# Nanobody mutations against a bacterial TerB family protein

The site on this bacterial TerB family tellurite resistance protein poses a problem of mixed chemistry. Its largely helical surface intersperses aromatic and aliphatic side chains with amides and carboxylates, so a binder must cover nonpolar patches while accommodating their polar neighbors.

Target sequence: MPPLSELGKFKRLAELFVLAMKVNLTITHEQHQMAIYCLTEYGLSEHQAESFLNSGFEKLERGLIRNPELVMQAVADAFRPRDHGYILSQIQAILETQPITEEVQKFFDRCCEYLYHEM

Starting nanobody (VHH): QVQLQESGGGLVQAGGSLRLSCAASGTINSFDYNGWYRQAPGKQREWVAGIWVNGGAVYADFVKGRFTISRDNAKNTVFLQMNSLKPEDTAVYYCNRRVIEGGRLATPWGKGTQVTVSS

Computed backbone of the complex, before any changes:
């Protein structure tokens, strides 16, 4: 289980994953399972991961996430640059459980504006 | 540039097994993700399973318990062990590998390998 001081960044990451799942407006079971798996990679239990995703979903439905790029910036700020590449791969995995539409590609391109770095 | 080659498909009776391989050229990043997908005639391509370089694996519900994804990092090769095959598993199976270079989501697909499961 990650330390309490680290939970805030995983809540922000869960918000970003929710945005990725909602790109085509419909959330599938497979997207949800992928997002849970990705969060558990950081030491969260499945229950904690589901709780964080549900919180992010509620924020989105209540209009509390008005600018997706602020979430992308918050994730970029909360995680070290060396972790950004892995986060992009997690986002890709979530997006690729659904058809690759122009909207999916555009969402990924914007994530890269905040998280892609020269190697 | 990464190039991918699927192999290992063929004709098998229901209940049988096949092992698919996806060989890749090029450099492997520590956060690369490989996915297996399939496409039956007249249907959209659907995600089957995925694996990260660290060995973490995730599966679609319709194949969970029957398929196992694995990788050999020394050979830059990803495998899909397919057990208890059913006629509905008949499809062309594709692999891809997300290479985060230039921030693009659309990565090269392999040419696919045909899996045919007879009843």
């Amino acid at each position: 289980m990650p330390p309490l001081s680290e939970l805030g960044k995983f809540k922000r990451l869960a918000e970003l994953f929710v945005l990725a799942m909602k790109v085509n407006l419909t959330i599938t079971h497979e997207q949800h399972q992928m997002a849970i798996y990705c969060l558990t990679e950081y030491g969260l239990s499945e229950h904690q991961a589901e709780s964080f995703l549900n919180s992010g979903f509620e924020k989105l439905e209540r209009g509390l996430i008005r600018n997706p790029e602020l979430v992308m910036q918050a994730v970029a700020d909360a995680f070290r640059p060396r972790d950004h590449g892995y986060i992009l791969s997690q986002i890709q995995a979530i997006l690729e459980t659904q058809p690759i539409t122009e909207e999916v590609q555009k969402f990924f391109d914007r994530c890269c504006e905040y998280l892609y770095h020269e190697m | 540039q990464v190039q991918l080659q699927e192999s290992g498909g063929g004709l098998v009776q229901a209940g049988g097994s096949l092992r698919l391989s996806c060989a890749a050229s090029g450099t492997i990043n520590s956060f690369d993700y490989n996915g297996w997908y399939r496409q039956a005639p007249g249907k959209q391509r659907e995600w089957v399973a995925g694996i990260w370089v660290n060995g973490g694996a995730v599966y679609a519900d319709f194949v969970k318990g029957r398929f196992t994804i694995s990788r050999d990092n020394a050979k830059n090769t990803v495998f899909l062990q397919m057990n208890s095959l059913k006629p509905e598993d008949t499809a062309v199976y594709y692999c891809n590998r997300r290479v985060i270079e230039g921030g693009r989501l659309a990565t090269p697909w392999g040419k696919g390998t045909q899996v045919t499961v007879s009843s």

All structures and effects on binding described here are computed, and none has been measured. Numbering is sequential along each chain and follows no antibody scheme. Each step mutates the current lead, initially the starting nanobody, and is compared with it.

## F31P/G56N/N96I

In the binder, CDR1 F31 rests on target G85 and Y86, and its backbone hydrogen-bonds to S89. CDR2 G56 grazes target Y37, and CDR3 N96 hydrogen-bonds to target E96. Together, the mutations are expected to reduce affinity. No reliable pose emerges, and the effect cannot be assigned to one mutation.

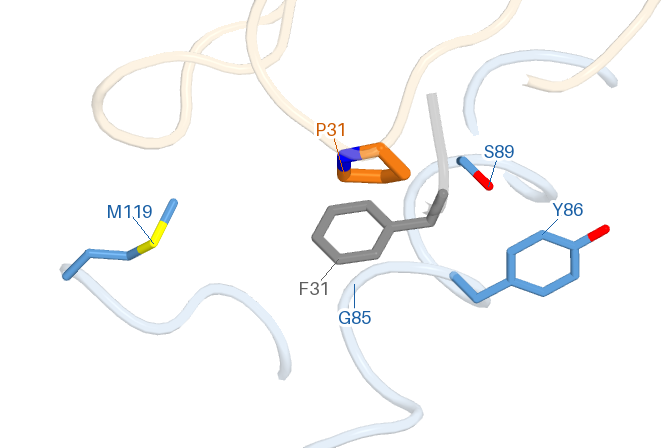
F31P near target G85, Y86 and S89, with the old side chain gray, the new one orange and target residues blue. Only one of the repeated predictions is pictured each time, with dashes for its possible hydrogen bonds; some don't hold up in repeat predictions, and the text doesn't count them.

## F31M

Methionine alone replaces F31, the ring lying against target G85 and Y86. Affinity is expected to stay about the same, and the lead stands. M31 finds no stable contact and binder D61 loses its bond to target Q33, suggesting that these interactions are dispensable.

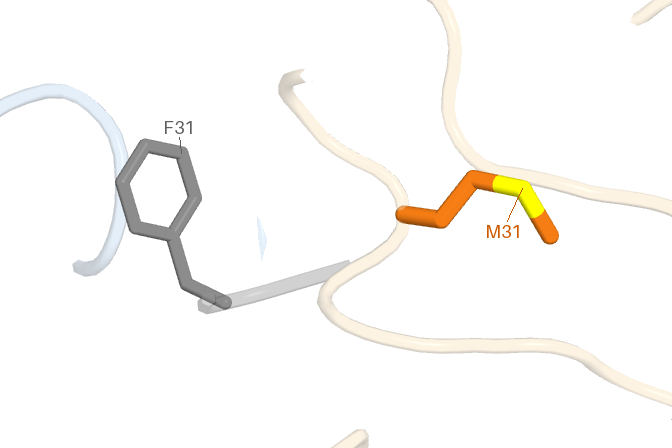
F31M with the old binder overlaid on the new pose and no target residue close enough to draw.

## G103P

CDR3 G103 lightly brushes target F108, D109, C112 and Y116. Proline is expected to enhance affinity and is carried forward. It only skims target D109 and C112, and binder N96 loses its bond to target E96. The benefit may come from a stiffer loop.

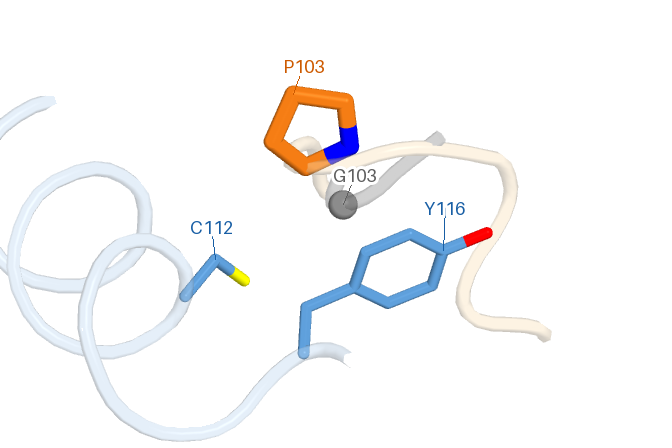
G103P near target C112 and Y116.

## P103R

Arginine replaces the proline at the edge of target D109 and C112. The change is expected to reduce affinity, although R103 packs against target C112, E113 and Y116 and forms a salt bridge with E113. Proline's backbone restraint plausibly outweighs these additions.

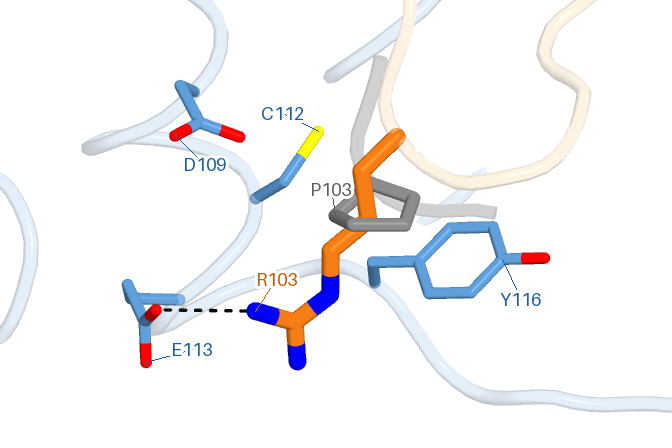
P103R with target D109, C112, E113 and Y116.

## G56N

This step mutates only G56, which just reaches target Y37. Reduced affinity is expected. N56 hydrogen-bonds to target E41, but the binder loses bonds from the A57 backbone to target Y37 and from D61 to target Q33. A side chain here may unsettle CDR2.

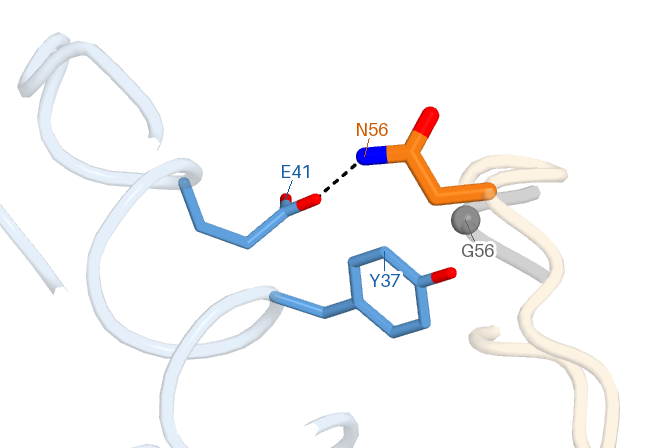
G56N with target Y37 and E41.

## R98N

In the current lead, CDR3 R98 lies against target Q92 and forms a salt bridge with E96. Asparagine is expected to enhance affinity and joins the lead. It retains the Q92 contact and hydrogen-bonds to E96, while binder L105 gains contact with target I100. A short, neutral amide may fit more easily than a long cation.

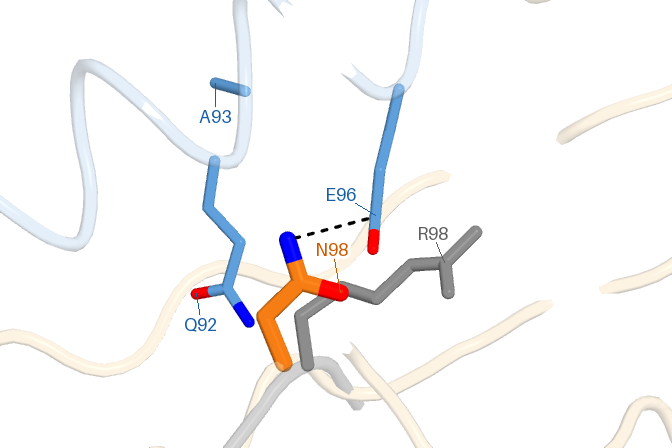
R98N with target Q92, A93 and E96.

## F31G/P103V/L105F

Binder F31 covers target G85 and Y86, P103 skims target D109 and C112, and CDR3 L105 nestles against target Q92, I100 and F108. The combination is expected to reduce affinity sharply. F105 reaches more target residues, but G31 and V103 contribute little contact. Hydrogen bonds from binder Y37 to target E96 and binder W52 to target S89 disappear. The individual effects remain unresolved.

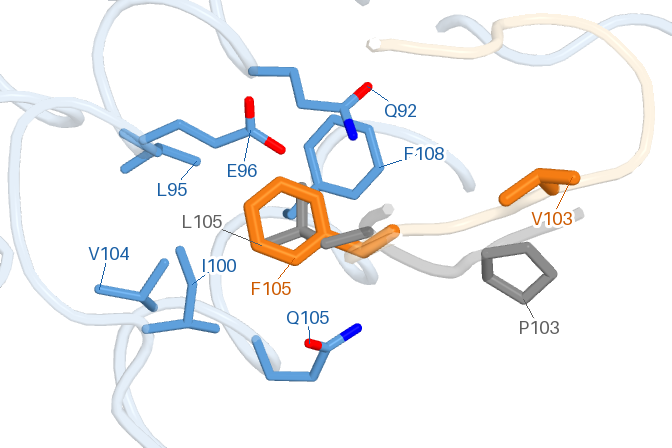
L105F and P103V with target Q92, L95, E96, I100, V104, Q105 and F108.

## W52F/I100V/E101Q

CDR2 W52 spans target Y37, C38, Y86, Q90 and A93 and hydrogen-bonds to S89. In CDR3, I100 contacts target L88, S89 and Y116, while E101 grazes Y116. This set is expected to enhance affinity, and all three mutations are retained. F52 settles on target M34, Y37 and C38, V100 keeps S89 and Y116, and Q101 remains peripheral. Smaller side chains may seat better, though this step cannot apportion credit.

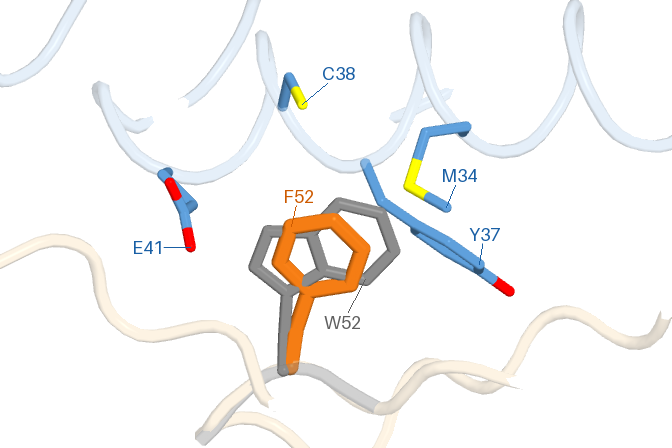
W52F with target M34, Y37, C38 and E41, the old binder overlaid on the new pose.

## V100I

Binder V100, which touches target S89 and Y116, reverts to isoleucine. This is expected to reduce affinity. Isoleucine keeps only the Y116 contact, suggesting that its extra carbon fits poorly.

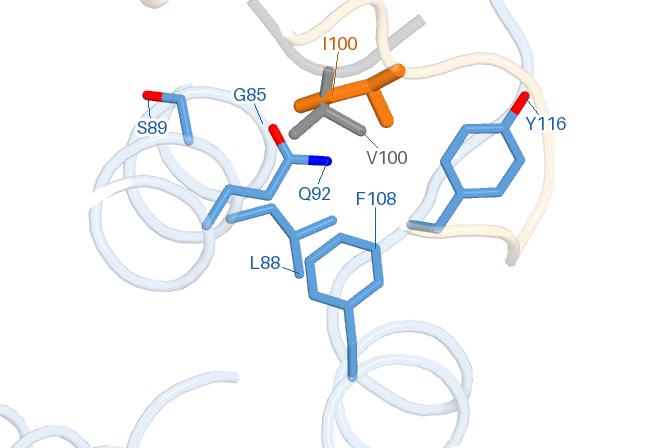
V100I with target L88, S89, F108 and Y116.

## F52W

Tryptophan returns in place of F52, which sits on target M34, Y37 and C38. Here the expectation is reduced affinity, even though W52 adds target Y86, Q90 and A93 and a hydrogen bond to S89. The contacts do not explain this, but the larger ring may be harder to accommodate.

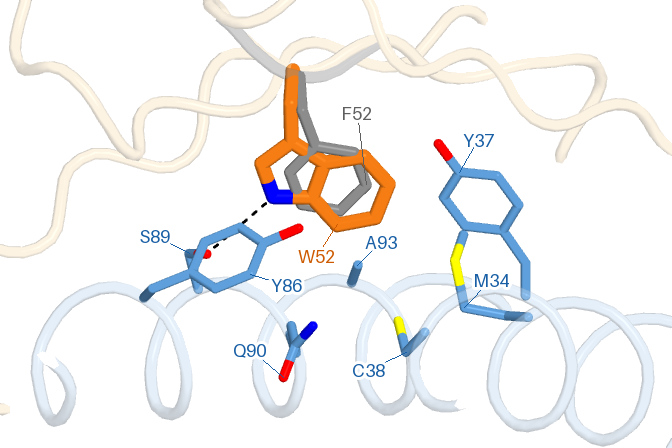
F52W with target M34, Y37, C38, Y86 and S89, the old binder overlaid on the new pose.

## F52N

Asparagine replaces the same phenyl ring on target M34, Y37 and C38. A large reduction in affinity is expected. N52 hydrogen-bonds to target E41 and the Y37 backbone, but the ring's packing vanishes and binder W47 loses target M34. This patch apparently needs nonpolar cover.

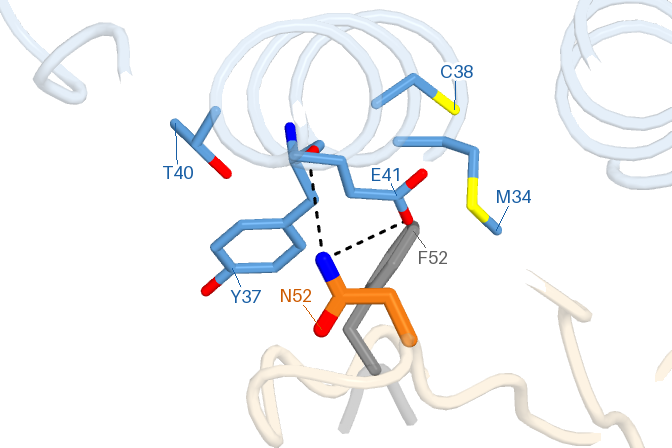
F52N with target M34, Y37, C38 and E41.

## N98K

In the current lead, N98 makes only light contact with target S89, Q92, A93 and E96. Lysine is expected to reduce affinity greatly, despite forming a salt bridge with E96. As with arginine, the ion pair may not repay the cost of confining and desolvating a long, charged side chain.

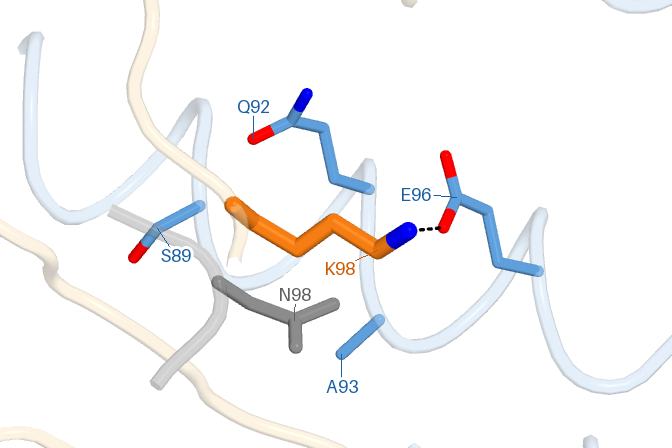
N98K with target S89, Q92, A93 and E96.

## G56A

A methyl group is added to G56, at the margin of target Y37. Affinity is expected to fall steeply, although A56 packs against that tyrosine. With both alanine and asparagine disfavored, the loop may need a backbone conformation that glycine adopts most easily.

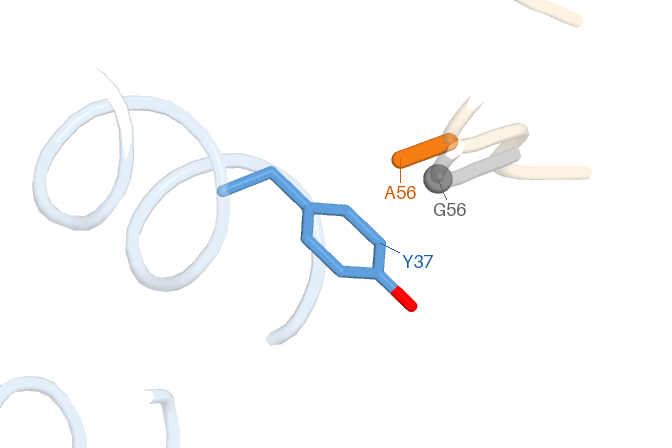
G56A beside target Y37.

## V58D/G102R/L105P

CDR2 V58 contacts target M34 and Y37, CDR3 G102 grazes target Y116, and L105 lies on target Q92, I100, Q105 and F108. These mutations are expected to reduce affinity severely, and the pose is uncertain. Lost hydrophobic packing or a distorted CDR3 could each contribute.

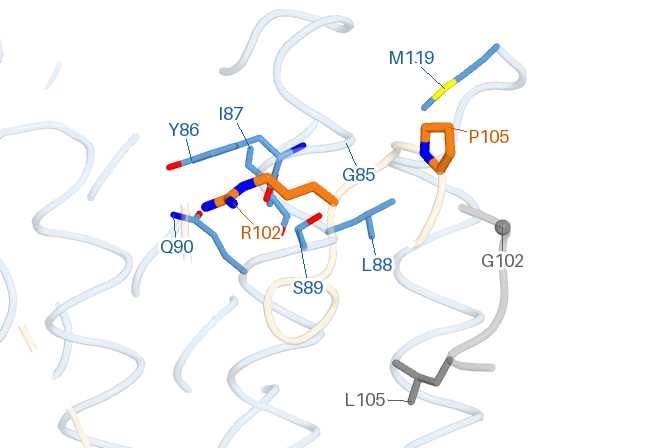
L105P and G102R with target G85, Y86, L88 and S89, the variant overlaid on the earlier design's pose.

## N34D

CDR1 N34 has no persistent contact with the target. Aspartate is expected to enhance affinity and enters the lead. It makes no stable contact either, but binder V53 now meets target Y86, and P103 gains packing on target D109 and a backbone bond to Q105. The effect is probably indirect, perhaps through loop positioning.

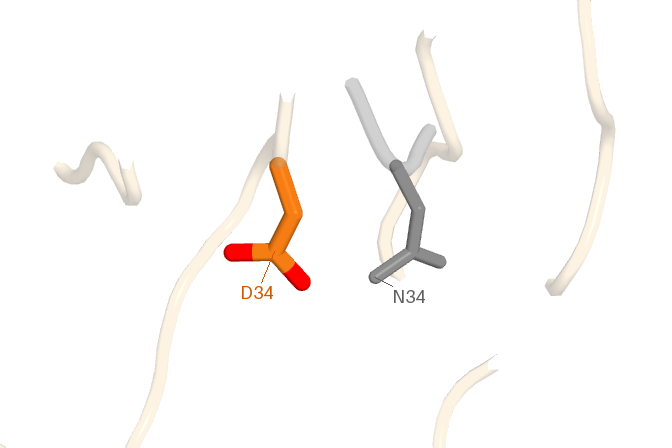
N34D, with no target residue close enough to draw.

## A106T

CDR3 A106 makes glancing contact with target Q105. Threonine is expected to leave affinity essentially unchanged and is not adopted. It has no lasting target contact and binder L105 loses target V104, apparently at little cost.

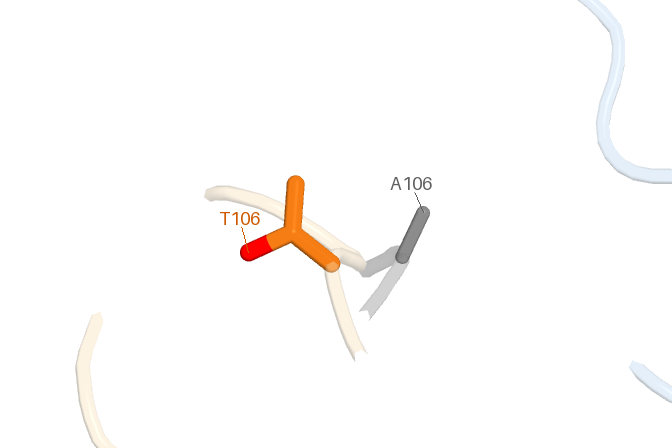
A106T, with no target residue close enough to draw.

## D32S

In the current lead, CDR1 D32 packs against target Y86 and S89 and hydrogen-bonds to S89. With serine, a marked reduction in affinity is expected. S32 loses these contacts, and new ones between binder N54 and target Y86 apparently do not compensate. Serine may be too short.

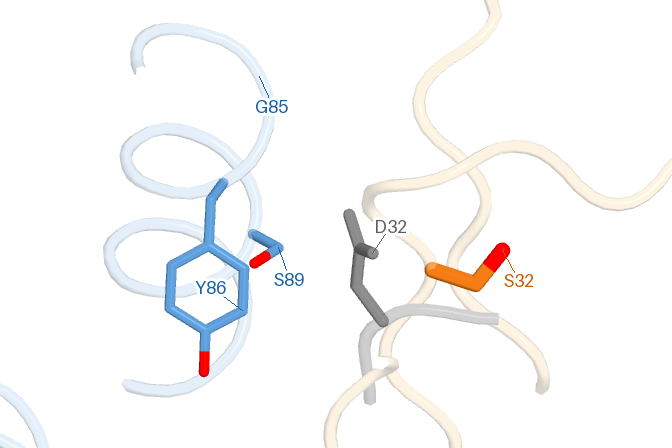
D32S with target G85, Y86 and S89.

## D32Q

Glutamine replaces the same aspartate at target Y86 and S89. It too is expected to reduce affinity substantially. Q32 touches S89 without hydrogen-bonding, binder V100 loses target L88 and F108, and Q101 loses its backbone bond to target Y116. Both replacements suggest that aspartate's length, charge or both matter.

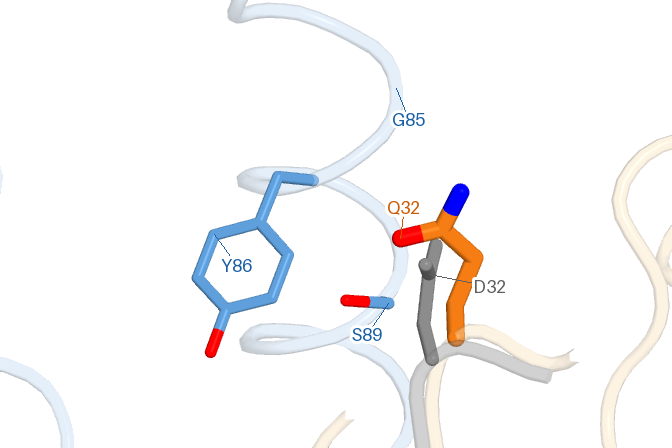
D32Q with target G85, Y86 and S89.

## G102D

CDR3 G102 lies at the fringe of target F108, C112 and Y116. Aspartate is expected to reduce affinity strongly, and no dependable pose is obtained. Without contacts to inspect, crowding or backbone strain remains conjecture.

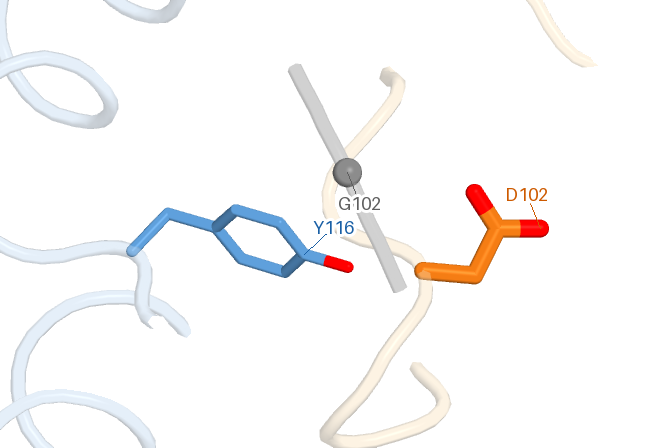
G102D near target Y116.

## The final design and what the target wants

The best design carries N34D/W52F/R98N/I100V/E101Q/G103P. Its interface is confidently modelled, and its expected affinity is far higher than that of the starting nanobody.

Final sequence: QVQLQESGGGLVQAGGSLRLSCAASGTINSFDYDGWYRQAPGKQREWVAGIFVNGGAVYADFVKGRFTISRDNAKNTVFLQMNSLKPEDTAVYYCNRNVVQGPRLATPWGKGTQVTVSS

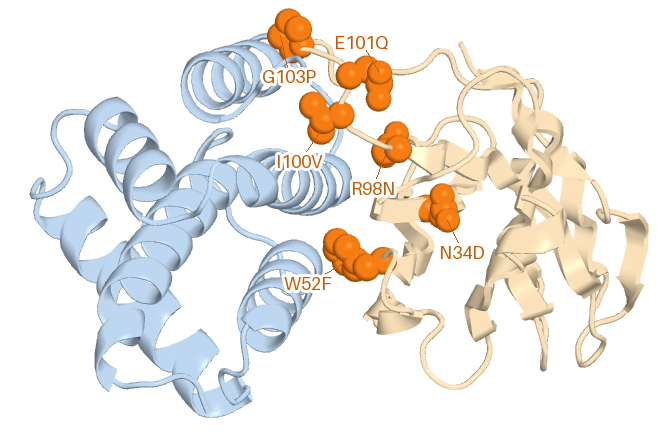
The final complex, with the target pale blue, the binder pale orange and side chains that differ from the start as orange spheres.

The predictions favor nonpolar cover for target M34, Y37 and C38, with phenylalanine at binder position 52 preferred to tryptophan or asparagine. Binder Y33, W47 and V58 also pack around target M34, though none was varied alone. On the patch formed by target L88, F108 and Y116, valine is favored over isoleucine at binder position 100. Binder L105 covers neighboring target I100, V104 and F108, but was changed only in combinations.

The favored polar contacts are binder D32 to target S89 and the neutral N98 to target E96, which the unmutated framework Y37 also hydrogen-bonds. Glycine at binder positions 56 and 102, proline at 103 and aspartate at 34 are preferred, probably for their influence on loop shape. Positions 31 and 106 tolerate the single mutations tried.

The predictions argue against long cations at binder positions 98 and 103, replacing D32, and adding side chains at 56 or 102. At this site, an extra salt bridge or a broader contact surface does not by itself raise predicted affinity.